Replacements in a nanobody against creatinine amidohydrolase

A tryptophan on a helix near the N-terminus marks this site on bacterial creatinine amidohydrolase, and loops rich in proline and acidic residues lie around it. The binder is a nanobody. Every structure here is predicted, and every change in binding is a model's estimate rather than a measurement.

Target sequence: MIEQIDPAAAWQFMLEHPEHVLIDVRDPIEFTMIGHPPGAHNVPLKFAPGWLVNPDFLEGVRQIVPDLATPVLLLCRSGQRSQEAAEQLSAAGYSKLYNIREGFEGPLDDSRHRSSRGGWRYRGLPWEQS

Starting nanobody: QVQLAESGGGLVQAGGSLRLSCAASGRILENGAMGWFRQAPGKERDFVAGITIRGGYTYYADSVKGRFTITRDNYKNTLYLQMDSLKPEDTAVYYCKGAAYDSSLRRRVPVWGQGTLVTVSS

A model of the two together, with the target as the first chain:
């Protein structure tokens, strides 16, 4: 089962459940240059610029999270790729999956800007970049 | 194997201060967190404060914001909770929580201390 969780609730959950793993499924450039939550592991689902599927996604997650019962939180730009990633992990037997709604940057507004209506960064949660 | 040991609990007057310590023996997960929870008589165990191992980012329950401060000494592998402006509502058994890798189970597991009692008299 895949639970939907808002960014602030996810941050609280992570502090309450120190055994969790946070996986950011964005492209490495998004992770590095746009920023990411502290402690996140980057395991890309798709690679920019062509958004080609990462054939090693599941193996990448298994190396970080070999135990299928570990709570895994999933993050992407706005919540869609992370939902797709959660579905693949659920089919692979992971039992405690949390999709972070809004993602890191959040949805587009009417002017096609992000981080104006939602997202980890918009909600004022801790994050880092290079 | 990881063990957590709390200390510093006791009886204190309302408005007073107390500092709890939690010594960790063994290896706490680097990408994890540690935290304090409390359980008042007849109630569920509630989150009080947490801190990430990397970066030292903190989160506090609303009921303790501005009064409690969580810190961690990475060198001593010890978690602290400075509790100021204590109220009778803060009376509880305080528990330290972390996470570790259990090699025999091949999984990440939560680790709890045994608790330290804090009593705040009015």
């Amino acid at each position: 089962m895949i639970e939907q969780i808002d960014p602030a609730a996810a941050w609280q959950f992570m502090l309450e459940h120190p055994e969790h793993v946070l996986i950011d499924v964005r492209d490495p450039i998004e992770f590095t240059m746009i920023g990411h939550p502290p402690g996140a592991h980057n395991v890309p689902l798709k690679f920019a610029p062509g958004w080609l599927v990462n054939p090693d996604f599941l193996e990448g997650v298994r190396q970080i999270v070999p135990d299928l019962a570990t709570p895994v939180l999933l993050l992407c730009r706005s919540g869609q790729r992370s939902q797709e990633a959660a579905e693949q992990l659920s089919a692979a037997g992971y039992s405690k999956l949390y999709n972070i709604r809004e993602g890191f940057e959040g949805p587009l507004d009417d002017s096609r800007h992000r981080s104006s209506r939602g997202g980890w960064r918009y909600r004022g949660l801790p994050w880092e970049q290079s | 194997q990881v063990q957590l040991a709390e200390s510093g609990g006791g009886l204190v007057q309302a408005g007073g201060s107390l500092r709890l310590s939690c010594a960790a023996s063994g290896r706490i997960l680097e990408n994890g967190a540690m935290g304090w929870f409390r359980q008042a008589p007849g109630k569920e165990r509630d989150f009080v404060a947490g801190i990430t191992i990397r970066g030292g980012y903190t989160y506090y329950a609303d009921s303790v914001k501005g009064r409690f401060t969580i810190t961690r000494d990475n060198y001593k592998n010890t978690l602290y909770l400075q509790m100021d402006s204590l109220k009778p509502e803060d009376t509880a058994v305080y528990y330290c929580k972390g996470a570790a890798y259990d090699s025999s189970l091949r999984r990440r597991v939560p680790v709890w201390g045994q608790g330290t009692l804090v009593t705040v008299s009015s």

Numbering runs sequentially along each chain. At the start, the nanobody's CDR2 and framework phenylalanines cover the target helix at Trp11, Gln12, Leu15 and Glu16. CDR1 reaches target His41, while CDR3 follows the target from Glu16 to Val21 and extends to Asp67. All replacements are in the nanobody, and each variant is built on and compared with the best design so far.

T58Y with R107K is predicted to be beneficial. In CDR2, Thr58 only grazes target Trp11, and tyrosine adds a similarly faint contact with Leu15. In CDR3, Lys107 still rests against target Asp67 but lacks the arginine's salt bridge. These contacts do not explain the gain, and neither replacement can be credited alone. Both are carried forward.

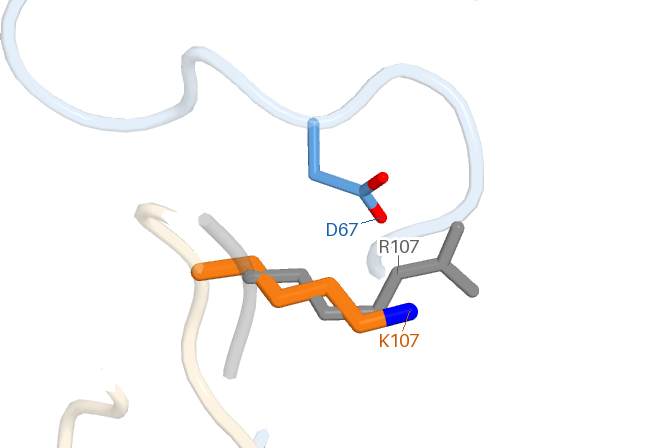
R107K beside target Asp67, with the old side chain in gray, the new one in orange and the target in blue. Each close-up shows one of several predicted models, with close polar atoms joined by dashes; only those that persist from model to model count as bonds in the text.

Y57E with G98W is expected to hurt badly and is dropped. Tyr57 in CDR2 lies against target Trp11, Pro38 and Pro126 and hydrogen-bonds to Glu128, while Gly98 in CDR3 just brushes target Pro18. The model cannot place the variant reliably. Trading an aromatic ring for a negative charge near Glu128 could be responsible, as could forcing tryptophan into a glycine's space.

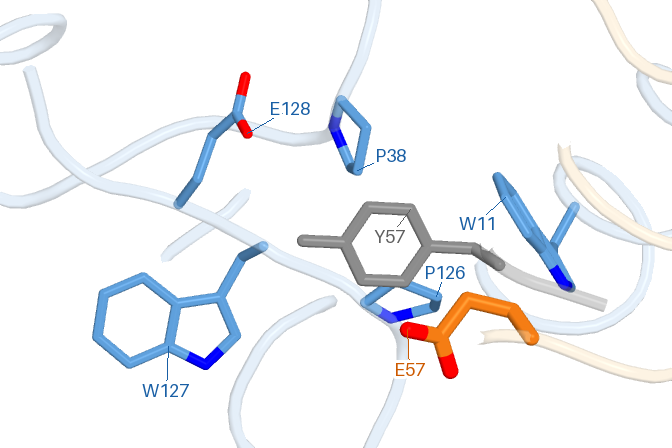
Y57E among target Trp11, Pro38, Pro126 and Glu128.

The variant carrying K107S and R108V, both in CDR3, is predicted to bind far more weakly. Ser107 keeps the contact with target Asp67. Arg108 hydrogen-bonds to the backbone of target Glu19 and His20 and lies along Glu19 and Val21, whereas valine retains only the packing against Glu19. A short side chain with no donor at 108 seems the likelier cause, though the pair is not separated. Neither is kept.

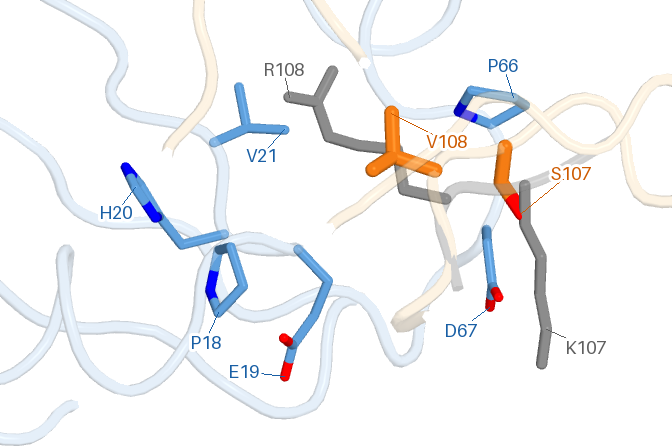
R108V and K107S with target Glu19, His20, Val21 and Asp67.

Y59N is expected to help. Tyr59 in CDR2 leans on target Trp11, Gln12 and Leu15 and hydrogen-bonds to Gln12. Asparagine gives up the packing but preserves the bond. Elsewhere, framework Phe47 gains contact with Gln12, and nanobody Lys97 loses a salt bridge to target Glu19. The smaller side chain may let the helix settle against the framework. Asn59 joins the best design so far.

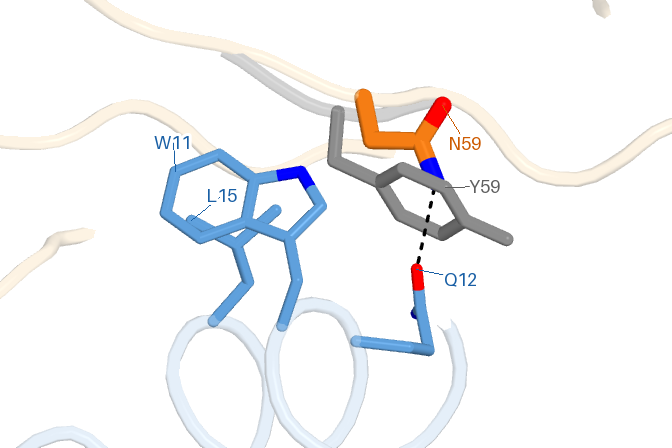
Y59N beside target Trp11, Gln12 and Leu15.

Y58F is predicted to be neutral. Either ring at this CDR2 position only skims target Trp11 and Leu15, so the hydroxyl that distinguishes them appears to contribute little. Tyr58 stays.

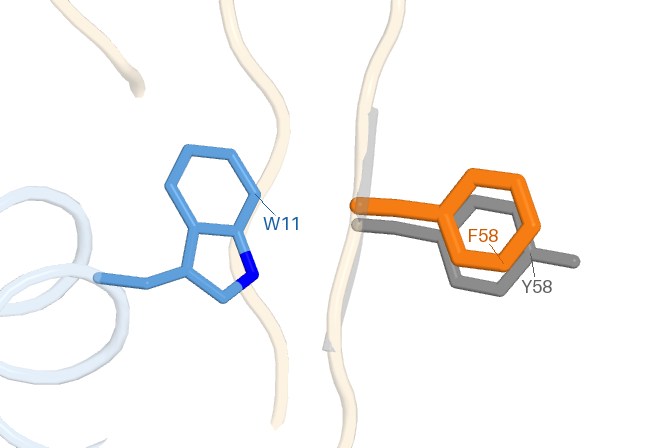
Y58F near target Trp11.

With G50K and T52N together in CDR2, the nanobody is much less likely to bind, by the model. Gly50 sits just within reach of target Leu15, and Thr52 rests on Trp11. No dependable arrangement emerges for the variant. A long, charged lysine may not fit beside the leucine, and asparagine may suit the indole less well than threonine with its methyl group. Both are discarded.

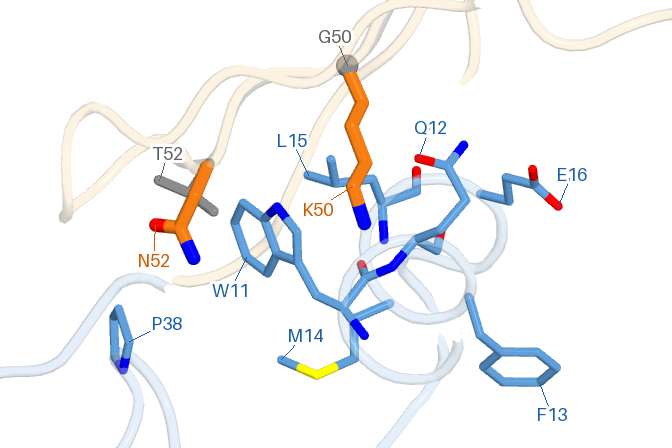
T52N and G50K laid onto the earlier design's pose, near target Trp11, Leu15 and Pro38.

Y57I with P110Y is predicted to be strongly deleterious and is set aside. Beforehand, Tyr57 spans target Trp11, Pro38, Pro126 and Glu128, and Pro110 in CDR3 sits against target Glu19. The new complex is too uncertain to read contacts from. Isoleucine lacks the flat ring and hydroxyl of tyrosine, and removing proline could loosen CDR3, so either replacement might be at fault.

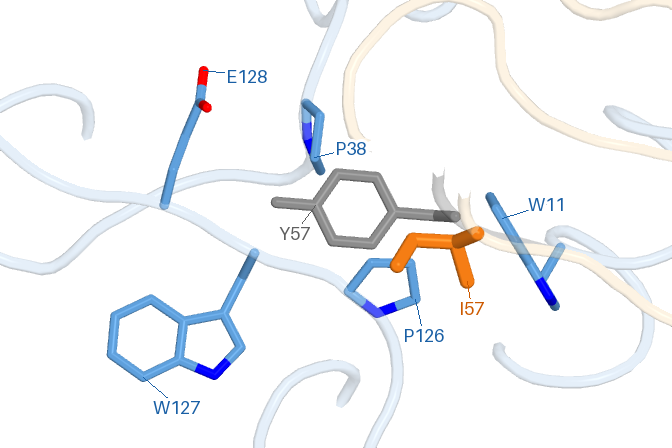
Y57I among target Trp11, Pro38, Pro126 and Glu128.

K97E is expected to hurt severely. Lys97, at the base of CDR3, donates a hydrogen bond to the backbone of target Glu16 and touches Pro18. Glutamate still touches Pro18, but it cannot donate that bond, and it brings a negative charge close to target Glu19. The lost bond and the repulsion probably both count on this acidic stretch. Lys97 is retained.

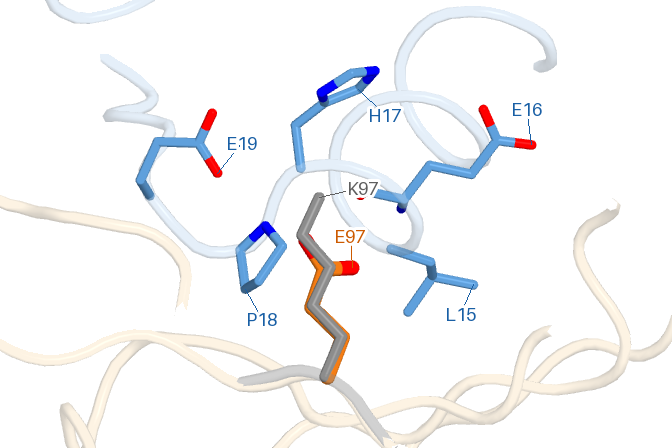
K97E beside target Glu16, Pro18 and Glu19.

The R108K variant is predicted to bind more weakly. In this comparison, Arg108 lies against target Glu19 and Val21, while lysine keeps Glu19, bonds to the His20 backbone and leaves Val21. Salt bridges appear from nanobody Arg54 to target Glu128 and from Lys107 to target Asp67. However, nanobody Ala33 and Ala99 lose their packing against target Leu15 and Glu19, respectively, and Tyr57 loses its bond to Glu128. Positive charge alone seems insufficient, perhaps because arginine's length and flat tip help seat the whole interface. Arg108 stays.

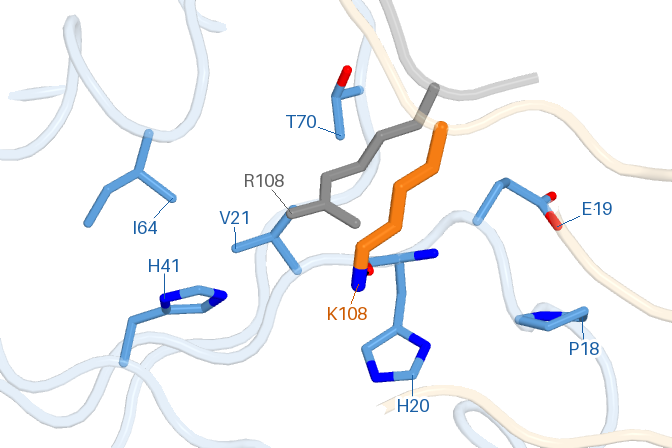
R108K with target Glu19, His20 and Val21.

Y57P leaves the nanobody far less likely to bind, by the model. Proline still meets target Trp11 and Pro126 but loses the contact with Pro38 and the hydrogen bond to Glu128. This variant isolates position 57 and suggests that the reach and hydroxyl of tyrosine matter, although proline may also distort the CDR2 backbone. Tyr57 is kept.

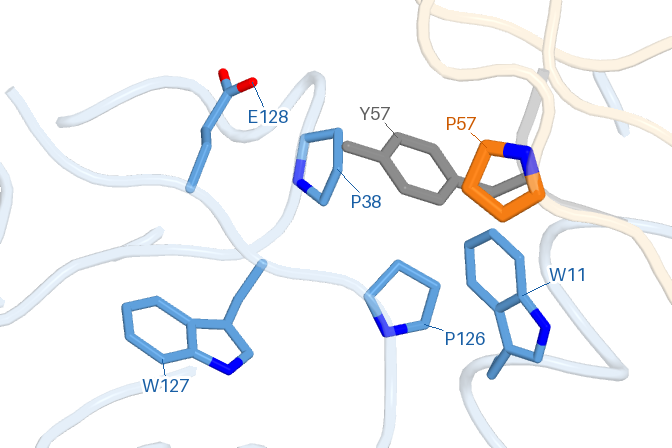
Y57P among target Trp11, Pro38, Pro126 and Glu128.

G98S with P110R is predicted to be deleterious. Ser98, like glycine, hardly meets target Pro18. Arg110 keeps the contact with target Glu19 and adds a salt bridge to it, but also approaches the target's positive Lys96. That repulsion, or a change in CDR3 shape on losing glycine and proline, may outweigh the bridge. Neither replacement is adopted.

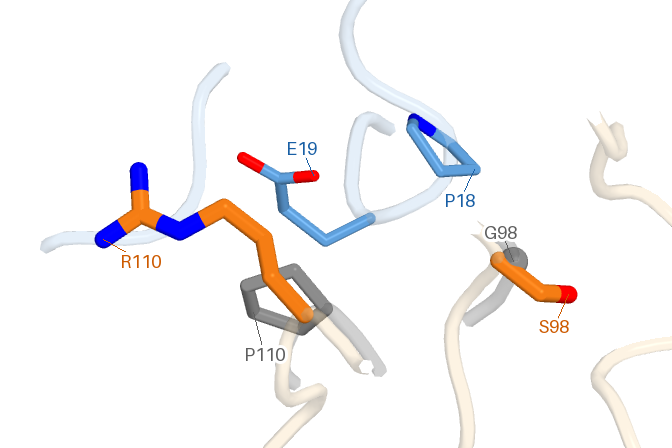
P110R and G98S beside target Pro18 and Glu19.

I51L is expected to make no real difference. Both isomers at this CDR2 position have only marginal contact with target Leu15, so moving the branch point changes little that the target meets. Ile51 remains.

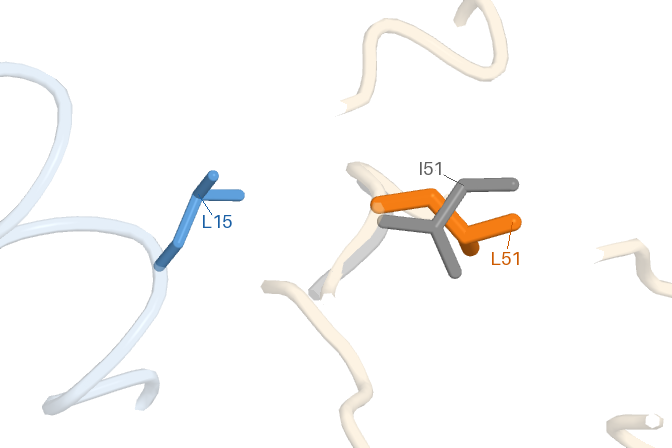
I51L near target Leu15.

With N31D and L105G, the nanobody is predicted to bind more tightly. In CDR1, Asn31 rests against target Gly39 in the best design so far, whereas Asp31 hydrogen-bonds to His41, as asparagine does in the starting model. Neither leucine nor glycine at 105 in CDR3 holds a lasting contact with the target. Nanobody Tyr57 also gains packing against target Glu128. A carboxylate may be the better partner for histidine, but an effect of glycine on the loop cannot be excluded. Both are carried forward.

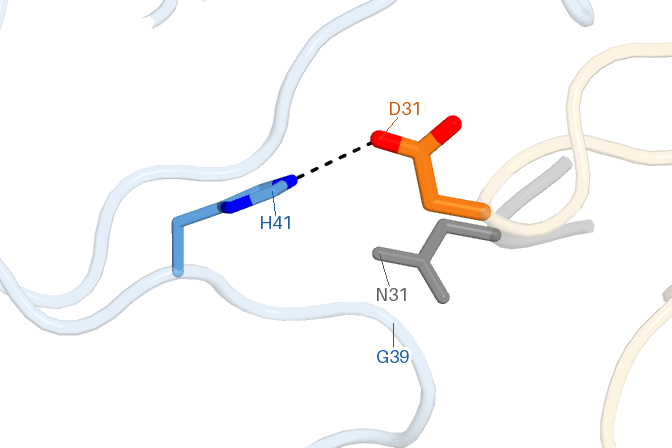
N31D beside target Gly39 and His41.

G50V is predicted to be highly deleterious. Valine presses against target Leu15, which glycine scarcely reaches, but framework Phe47 loses its own contact with that leucine. Nanobody Tyr57 also loses both its bond and its packing with target Glu128. Added bulk here seems to push neighbouring residues off the target, which would also fit the earlier result with lysine. Gly50 stays.

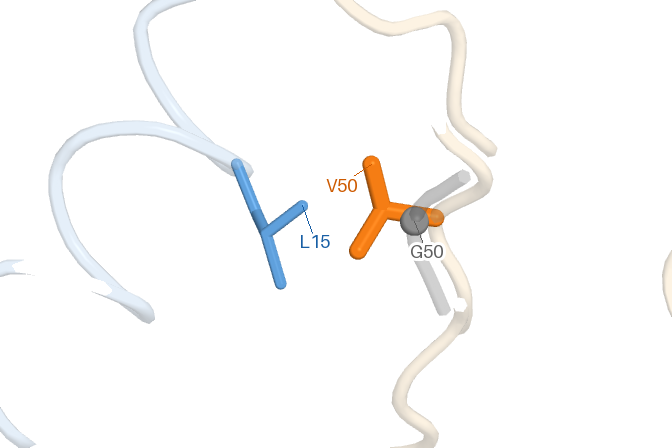
G50V beside target Leu15.

N59S leaves predicted binding about the same. Serine gives up the hydrogen bond to target Gln12 and only brushes Trp11, Gln12 and Leu15. The bond therefore looks dispensable, and the earlier gain at this position may owe more to removing the bulky tyrosine. The best design so far keeps Asn59.

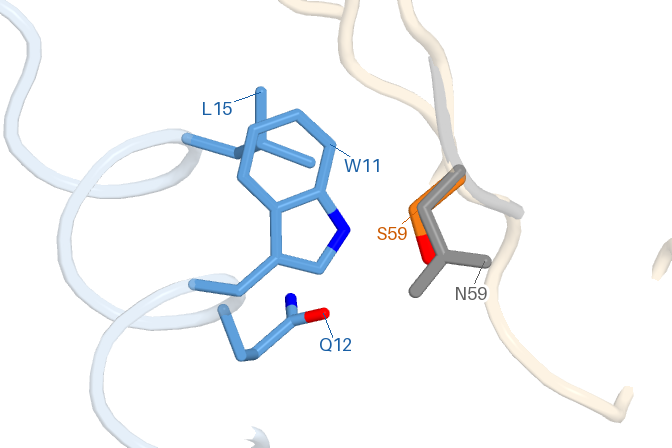
N59S with target Trp11, Gln12 and Leu15.

R106L is predicted to be neutral. Arginine and leucine at this CDR3 position both lie against target Pro66, which suggests that the contact uses the hydrocarbon part of the side chain and needs no charge. Arg106 remains.

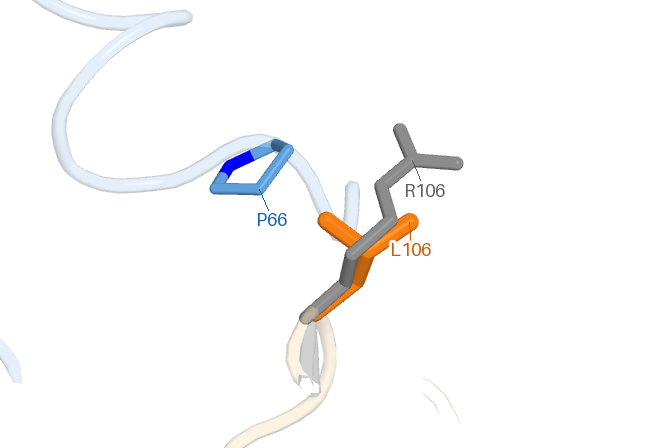
R106L beside target Pro66.

Y58E with R108P is expected to hurt. Glu58 keeps a faint contact with target Trp11 and loses the one with Leu15. Pro108 still touches target Glu19, but the arginine's bonds to the Glu19 and His20 backbone disappear, along with its packing against Val21. This agrees with the other replacements of Arg108, though Glu58 may contribute. The pair is dropped.

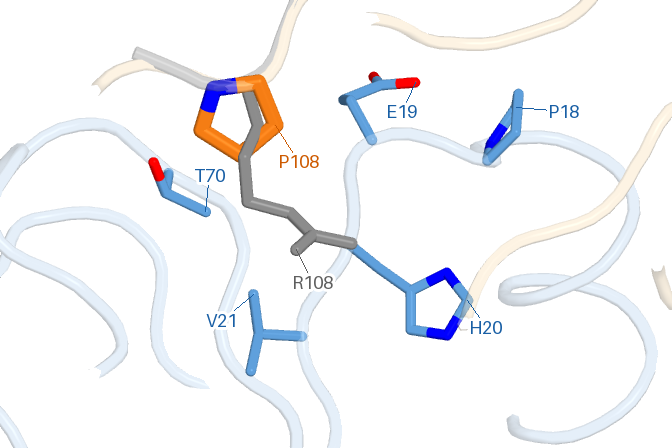
R108P with target Glu19, His20 and Val21.

G32L makes binding less likely, by the model. Leucine in CDR1 turns a glancing contact with target Pro18 into real packing, but nanobody Tyr57 no longer lies against target Glu128. As at position 50, filling the space beside a glycine may shift the nanobody at a cost elsewhere. Gly32 is retained.

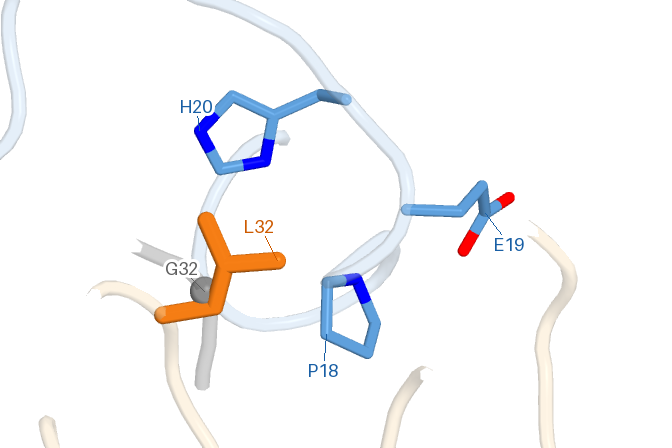
G32L near target Pro18, Glu19 and His20.

The best design overall carries N31D, T58Y, Y59N, L105G and R107K. It is predicted to bind far more tightly than the starting nanobody, and the model is confident in its interface.

Final nanobody: QVQLAESGGGLVQAGGSLRLSCAASGRILEDGAMGWFRQAPGKERDFVAGITIRGGYYNYADSVKGRFTITRDNYKNTLYLQMDSLKPEDTAVYYCKGAAYDSSGRKRVPVWGQGTLVTVSS

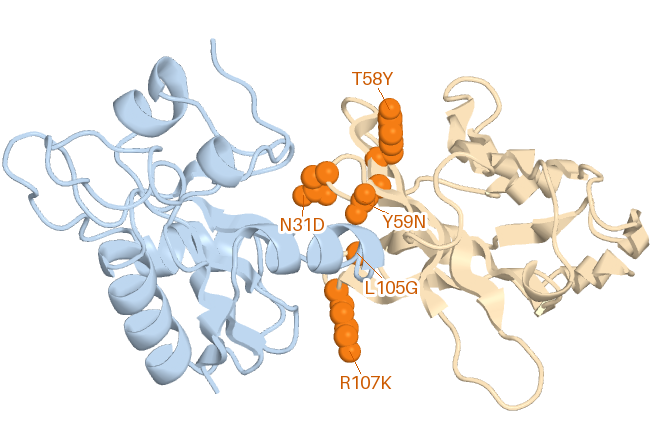
The whole final complex, with the target in pale blue, the nanobody in pale orange and the side chains that differ from the start as orange spheres.

The predictions favor a binder anchored by Tyr57, Lys97 and Arg108. Position 57 suits an aromatic ring that spans target Trp11, Pro38 and Pro126 and offers a hydroxyl to Glu128. Positions 97 and 108 suit long, positive hydrogen-bond donors: lysine for the backbone of target Glu16, and arginine for the backbone of Glu19 and His20 and the surface of Val21. Around these anchors, nanobody Ala33, Phe37, Phe47 and Thr52 cover the helix, and Ala99 and Pro110 meet the loop that follows it.

The model also prefers a small polar residue at 59, facing target Gln12, and favors Asp31 opposite target His41, at least in company with Gly105. It tolerates conservative changes at 51 and 58, and leucine at 106. The predictions argue against bulk at Gly32 or Gly50, negative charge at 97 near target Glu19, and any new salt bridge or packing that comes at the expense of the contacts made by Tyr57 and Arg108.